Client: The target is the UPF0250 protein RI539_04200 from Spiribacter sp., possibly a single domain of it: MDQLNAHESGLTFPCDYPVKAMGRDNGELAETVWAIVTRHAPETPAHQLRTNQSSQGRYLSVTVTISAQSRDQLDAIYADLQSHQAVLATL

The starting binder is this nanobody: EVQLVESGGGLVQPGGSLRLSCAASGGTSDYVRAGWFRQAPGKEREFVAAIMILSGDTAYADSVKGRFTISADNSKNTAYLQMNSLKPEDTAVYYCAKREQGSPPDWGQGTLVTVSS

Where do they meet?

Consultant: The site spans the target's N-terminal loop around L4, a sheet bearing K20, M22, Y59 and S61, and the C-terminal stretch from Q82 to L91. Numbering is sequential along each chain, not an antibody scheme. The structures are computed, and every effect on binding comes from a calculated score rather than an experiment.

Client: What does T58V do in the nanobody's CDR2?

Consultant: It scores about level with the starting design, which remains the baseline. Threonine and the similarly sized valine both only graze target K20 and L91, so the hydroxyl seems dispensable.

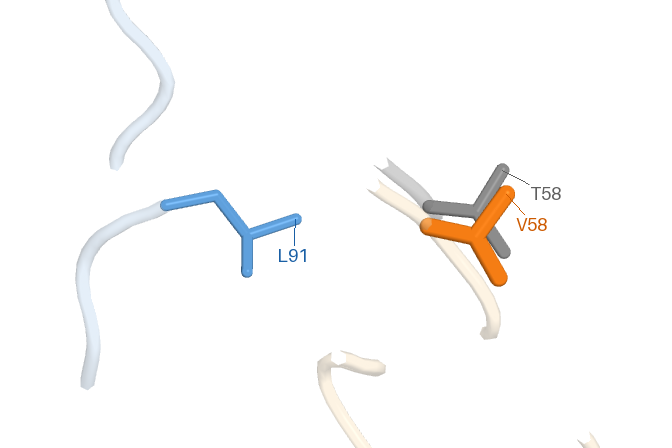
T58V near target L91, with the old side chain gray, the new one orange and target residues blue. Only one of the repeated predictions is pictured each time, with dashes for its possible hydrogen bonds; only those that persist from model to model count as bonds in the text.

Client: And R33K/L54I/G102R, one mutation in each CDR?

Consultant: That is predicted to bind better and becomes the baseline. K33 keeps arginine's hydrogen bonds to target N5 and the L4 and T90 backbone, adds one to the Q3 backbone, and gives up packing on L91. I54 rests on target M22 and Y59, as leucine does. R102 reaches the target's Q82 backbone, where glycine makes no lasting contact. The credit can't be divided among them.

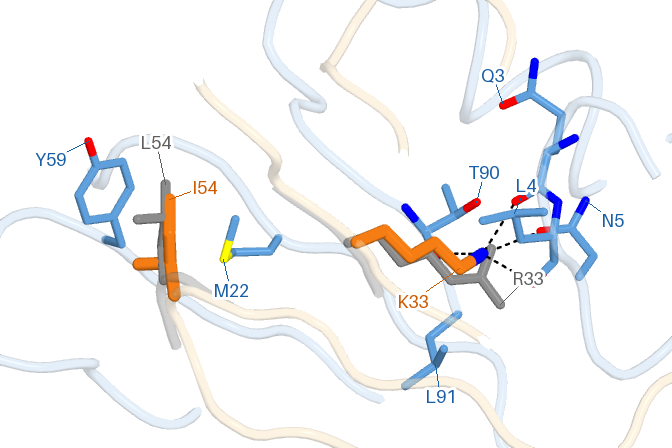
R33K/L54I with target Q3, L4, N5, M22, Y59, T90 and L91.

Client: What about A97P/R99L in CDR3?

Consultant: It is far less likely to bind, by the model, and has no reliable pose. In the baseline, A97 lies against target L4, and R99 hydrogen-bonds to Q3 and the D2 backbone. Leucine's side chain cannot make those bonds, and proline may distort the base of CDR3; either could be responsible.

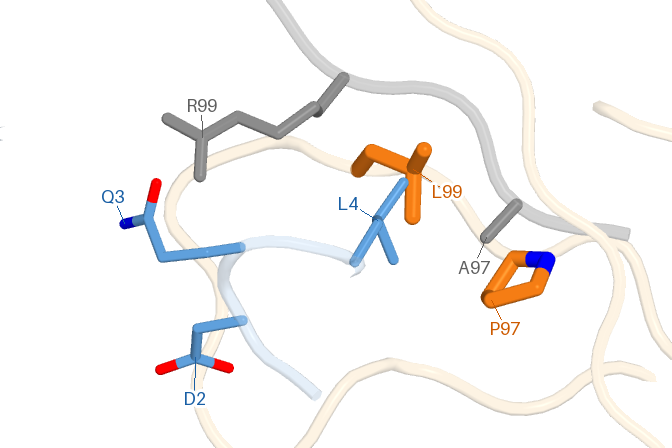
A97P/R99L overlaid on the baseline pose, beside target D2, Q3 and L4.

Client: How does K33R/K98P/R99K fare?

Consultant: It scores far below the baseline, with no trustworthy placement. The swaps at 33 and 99 keep positive charge beside the target's N-terminal loop. K98 has no stable target contact, so I suspect proline disturbs the nanobody's own backbone, though that mutation isn't isolated.

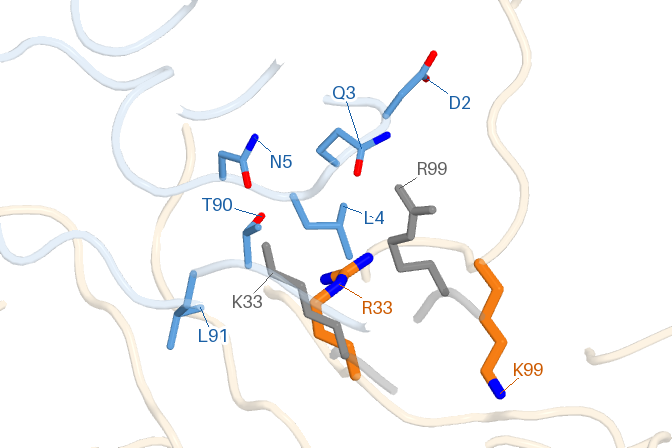
K33R/R99K superimposed on the baseline pose, with target D2 to N5, T90 and L91.

Client: And R99Q alone?

Consultant: Predicted binding is about unchanged, so the baseline stays. Glutamine only skims target M1 to L4, without arginine's hydrogen bonds, and binder F37 and W107 lose contact with M1. The contacts don't explain why this costs so little.

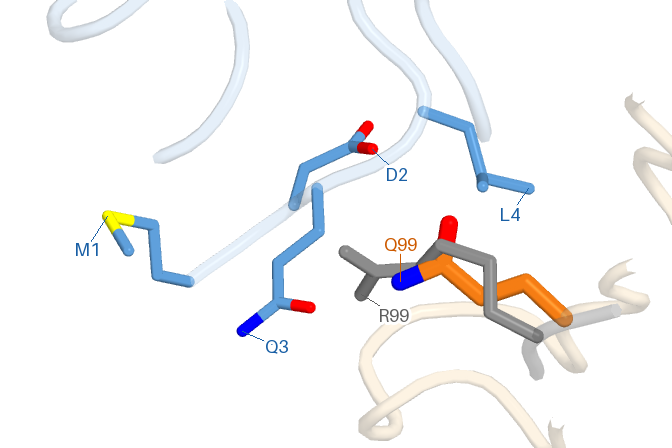
R99Q beside target M1, D2, Q3 and L4.

Client: What about A50L/R99Q, which adds a CDR2 mutation?

Consultant: This is expected to be a stronger binder, and both mutations carry forward. Alanine hardly reaches the target, whereas L50 packs against L4, N5, A6 and L91, bridging the two ends of the target chain. Q99 now hydrogen-bonds to the D2 and L4 backbone, although binder K33 loses some contact with Q3 and L4. Since R99Q alone is neutral, the gain points to leucine filling space, perhaps also helping glutamine settle.

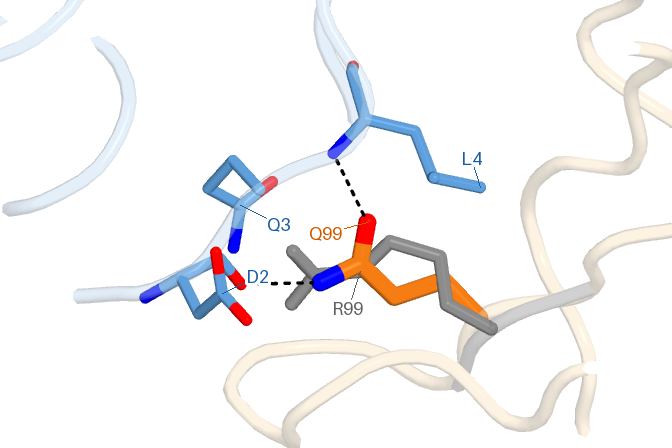
R99Q with target D2, Q3 and L4.

Client: What happens with D57S in CDR2?

Consultant: It is inferior by the score. D57 lies against target K20 and hydrogen-bonds to S61, while serine merely brushes S61 and L91. It probably lacks both the reach and the negative charge that suit a neighbouring lysine.

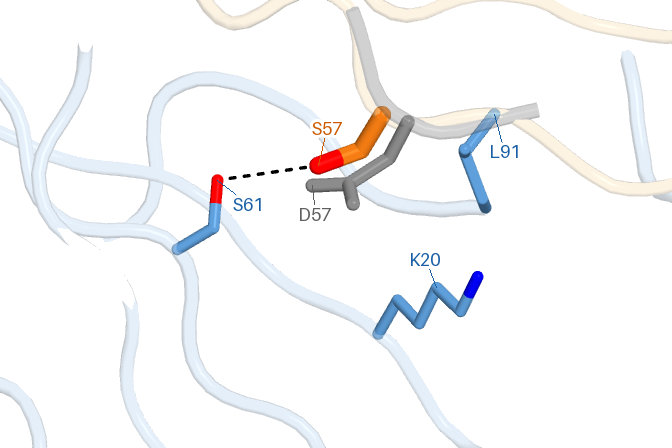
D57S with target K20, S61 and L91.

Client: And M52Y/T58Y/K98Y?

Consultant: Binding is predicted to be much worse, and no dependable pose emerges. Binder T58 and K98 are peripheral, but M52 nestles among target K20 to M22 and A89 to L91. A rigid ring may not fit where flexible methionine does, though the other tyrosines could contribute.

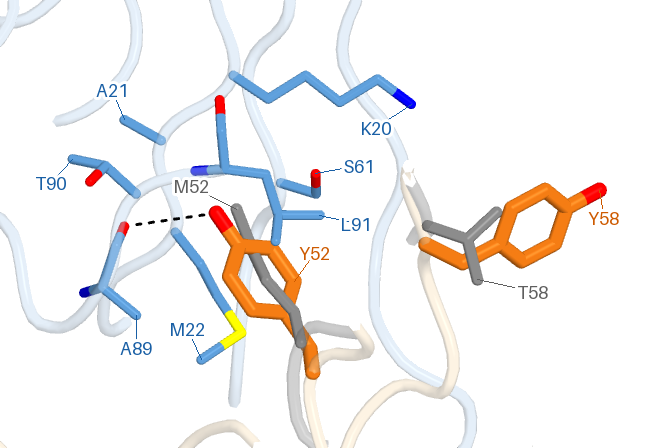
M52Y/T58Y with target K20 to M22, S61 and A89 to L91.

Client: What does Q101T do in CDR3?

Consultant: It scores above the baseline and replaces it. Threonine keeps glutamine's packing on target L88 and adds a hydrogen bond to that residue's backbone. Its short, branched side chain plausibly holds a hydroxyl at just the distance needed.

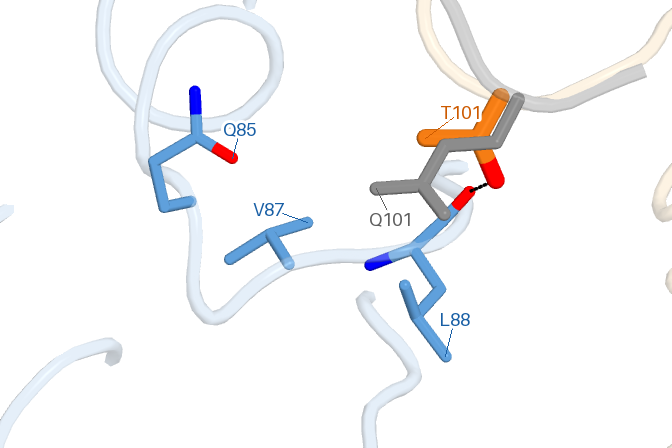
Q101T with target Q85, V87 and L88.

Client: Suppose arginine returns, with Q99R?

Consultant: That is expected to be a weaker binder. Arginine keeps the bond to the target's D2 backbone but trades the L4 backbone bond for one to Q3. Binder R102 also loses packing on Q85, though it gains a bond to Q82 and other contacts appear. The preference for glutamine seems to depend on context, as the two score alike before L50 and T101 arrive.

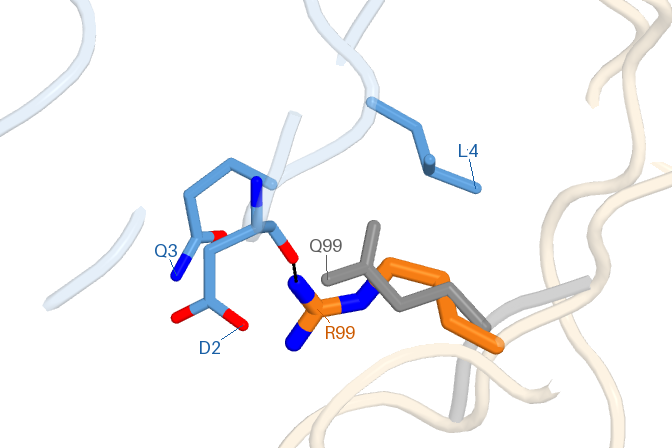
Q99R beside target D2, Q3 and L4.

Client: How about D57H/T58I?

Consultant: It is predicted to bind worse. In the current baseline, D57 forms a salt bridge with target K20 and a hydrogen bond to S61. Histidine still touches K20 but makes neither, and binder M52 loses packing on K20 and A21. I58 stays peripheral. Together with D57S, this suggests the carboxylate matters.

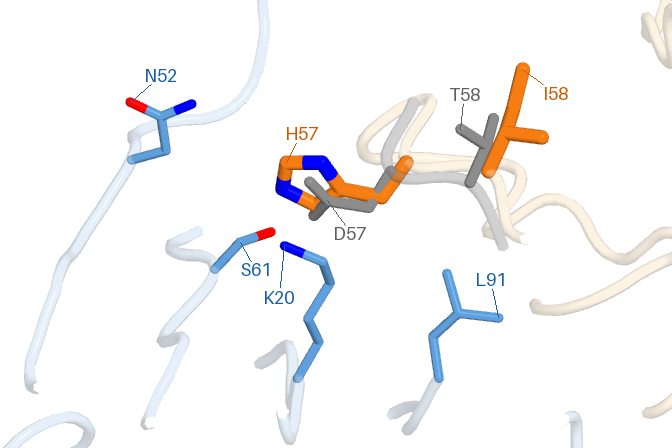
D57H/T58I with target K20, N52, S61 and L91.

Client: And L50F?

Consultant: The variant scores below the baseline. Phenylalanine touches the same target residues as leucine, and binder K33 gains packing on L91, but D57 loses its packing and salt bridge with K20. The larger ring may shift CDR2 against the sheet.

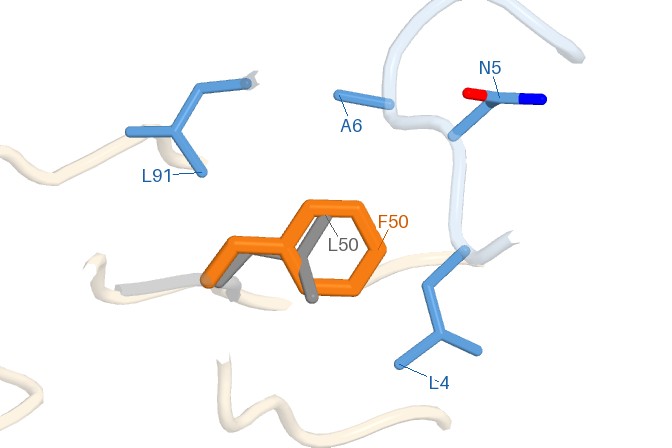
L50F with target L4, N5, A6 and L91.

Client: What about L50F/T58K?

Consultant: It is far inferior by the score. F50 keeps leucine's partners, and the salt bridge from D57 to target K20 again disappears. K58 only grazes K20 and L91, yet the drop exceeds that of L50F alone, possibly because it puts positive charge near the target's lysine.

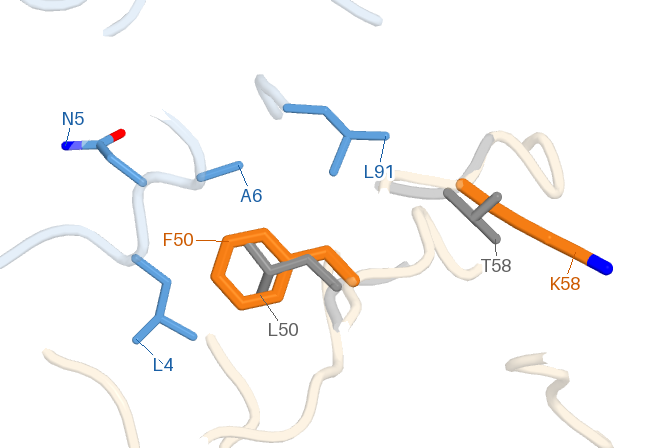
L50F/T58K with target L4, N5, A6 and L91.

Client: And L50P/P105T?

Consultant: By the model, it is much less likely to bind, and its pose is uncertain. Binder L50 and P105 both help enclose target L4, with P105 also touching D2. Proline at 50 may strain the nanobody's strand as well as remove packing, but the two effects can't be separated from that of T105.

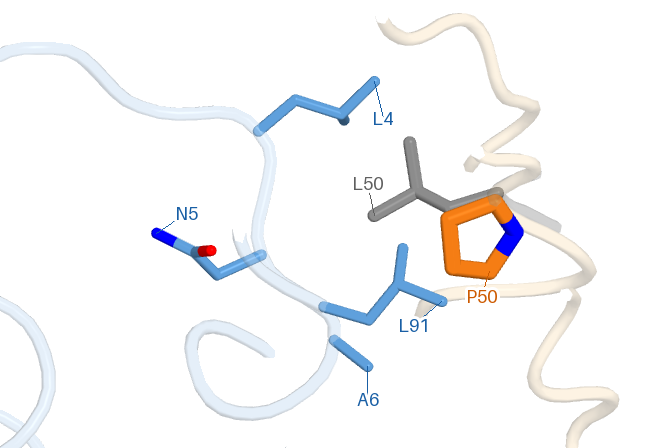
L50P near target L4, N5, A6 and L91.

Client: How does I51V/T58V/T101N compare?

Consultant: It is expected to bind more weakly. N101 still packs against target L88 but lacks threonine's backbone hydrogen bond, and new bonds from binder K33 and R102 apparently don't compensate. V51 loses a faint contact with L91, and T58V is neutral in its earlier trial. I suspect position 101, without being able to exclude 51.

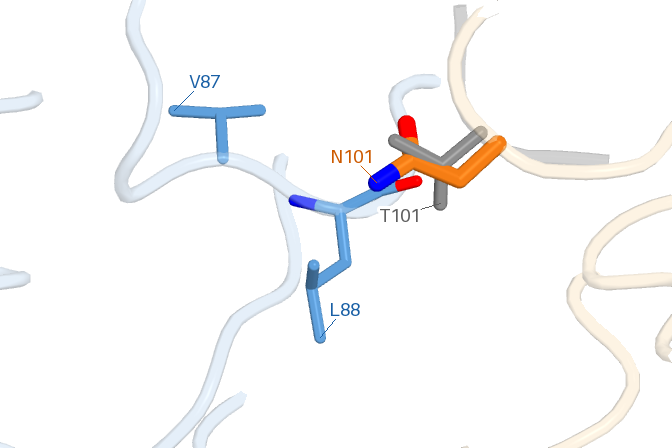
T101N beside target V87 and L88.

Client: What about L50F/S103D?

Consultant: It scores far below the baseline. F50 again retains leucine's contacts while the salt bridge to target K20 goes. In CDR3, D103 only skims target D2 and Q3, as serine does. Repulsion from D2 might explain the extra loss over L50F alone.

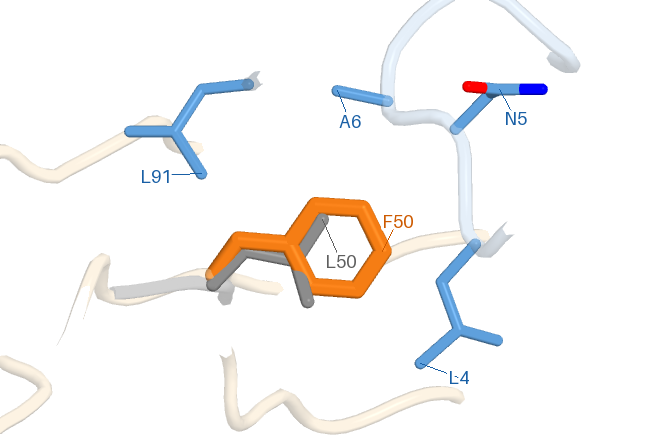
L50F among target L4, N5, A6 and L91.

Client: And S103P?

Consultant: It is predicted to bind worse. Proline gains packing on target M1 and Q3, and binder Q99 gains a bond to Q3. However, Q99, T101 and R102 lose their bonds to the backbone of target D2, L88 and H84, respectively. Proline probably reshapes CDR3 at its neighbours' expense.

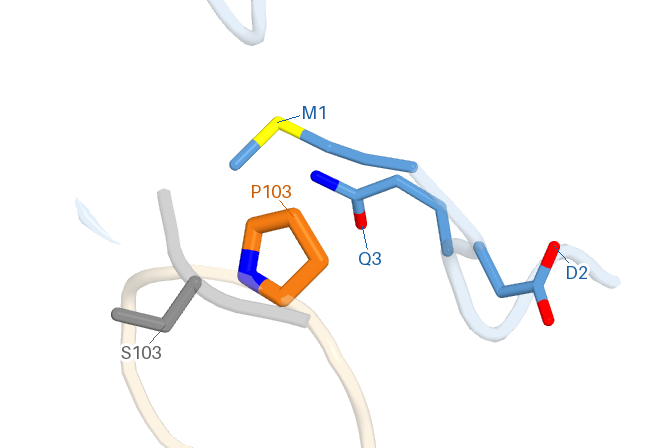
S103P with target M1, D2 and Q3.

Client: What does P105M do?

Consultant: It is inferior by the score. Methionine lies against target Q3 instead of D2 and L4, and binder Q99 and W107 also lose packing on L4. The compact proline ring seems to hold that enclosure together.

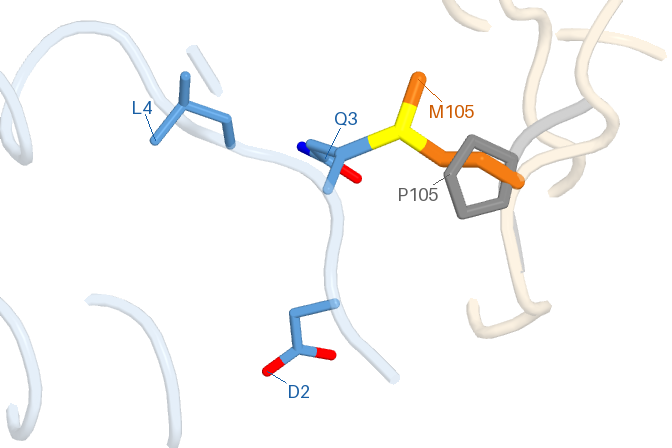
P105M with target D2, Q3 and L4.

Client: Which design is best overall?

Consultant: The one carrying R33K/A50L/L54I/R99Q/Q101T/G102R. It is predicted to bind far better than the starting design, with a confidently modelled interface: EVQLVESGGGLVQPGGSLRLSCAASGGTSDYVKAGWFRQAPGKEREFVALIMIISGDTAYADSVKGRFTISADNSKNTAYLQMNSLKPEDTAVYYCAKQETRSPPDWGQGTLVTVSS

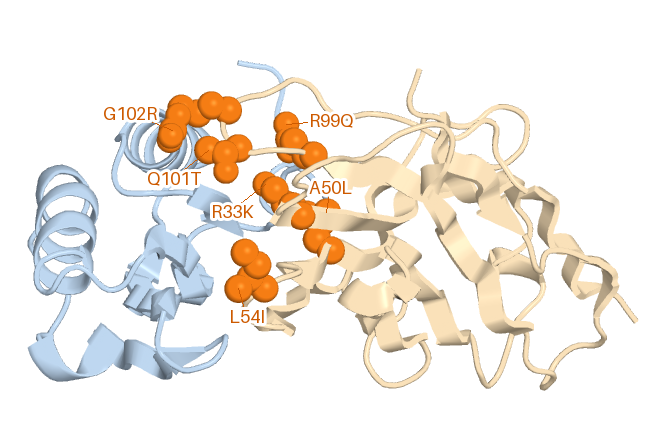
The final complex, with the target pale blue, the binder pale orange and mutated side chains as orange spheres.

Client: So what does this target want from a binder?

Consultant: The predictions favor a snug, nonpolar enclosure for target L4, formed by binder F37, L50, A97, P105 and W107. At 50, leucine does better than smaller alanine or bulkier phenylalanine. Against the sheet, the best design places flexible M52 and hydrophobic I54, with acidic D57 pairing with target K20.

They also favor polar side chains that reach the target's backbone: Q99 at D2 and L4, and T101 at L88. K33 bonds to L4 and T90, and R102 to H84 and V87, though their individual worth is unresolved.

The predictions argue against removing the acid at 57, replacing P105 or putting proline at 103. More tentatively, because they come in combinations, avoid tyrosine at 52, proline at 50, 97 or 98, and charges that match nearby target residues, such as lysine at 58 or aspartate at 103.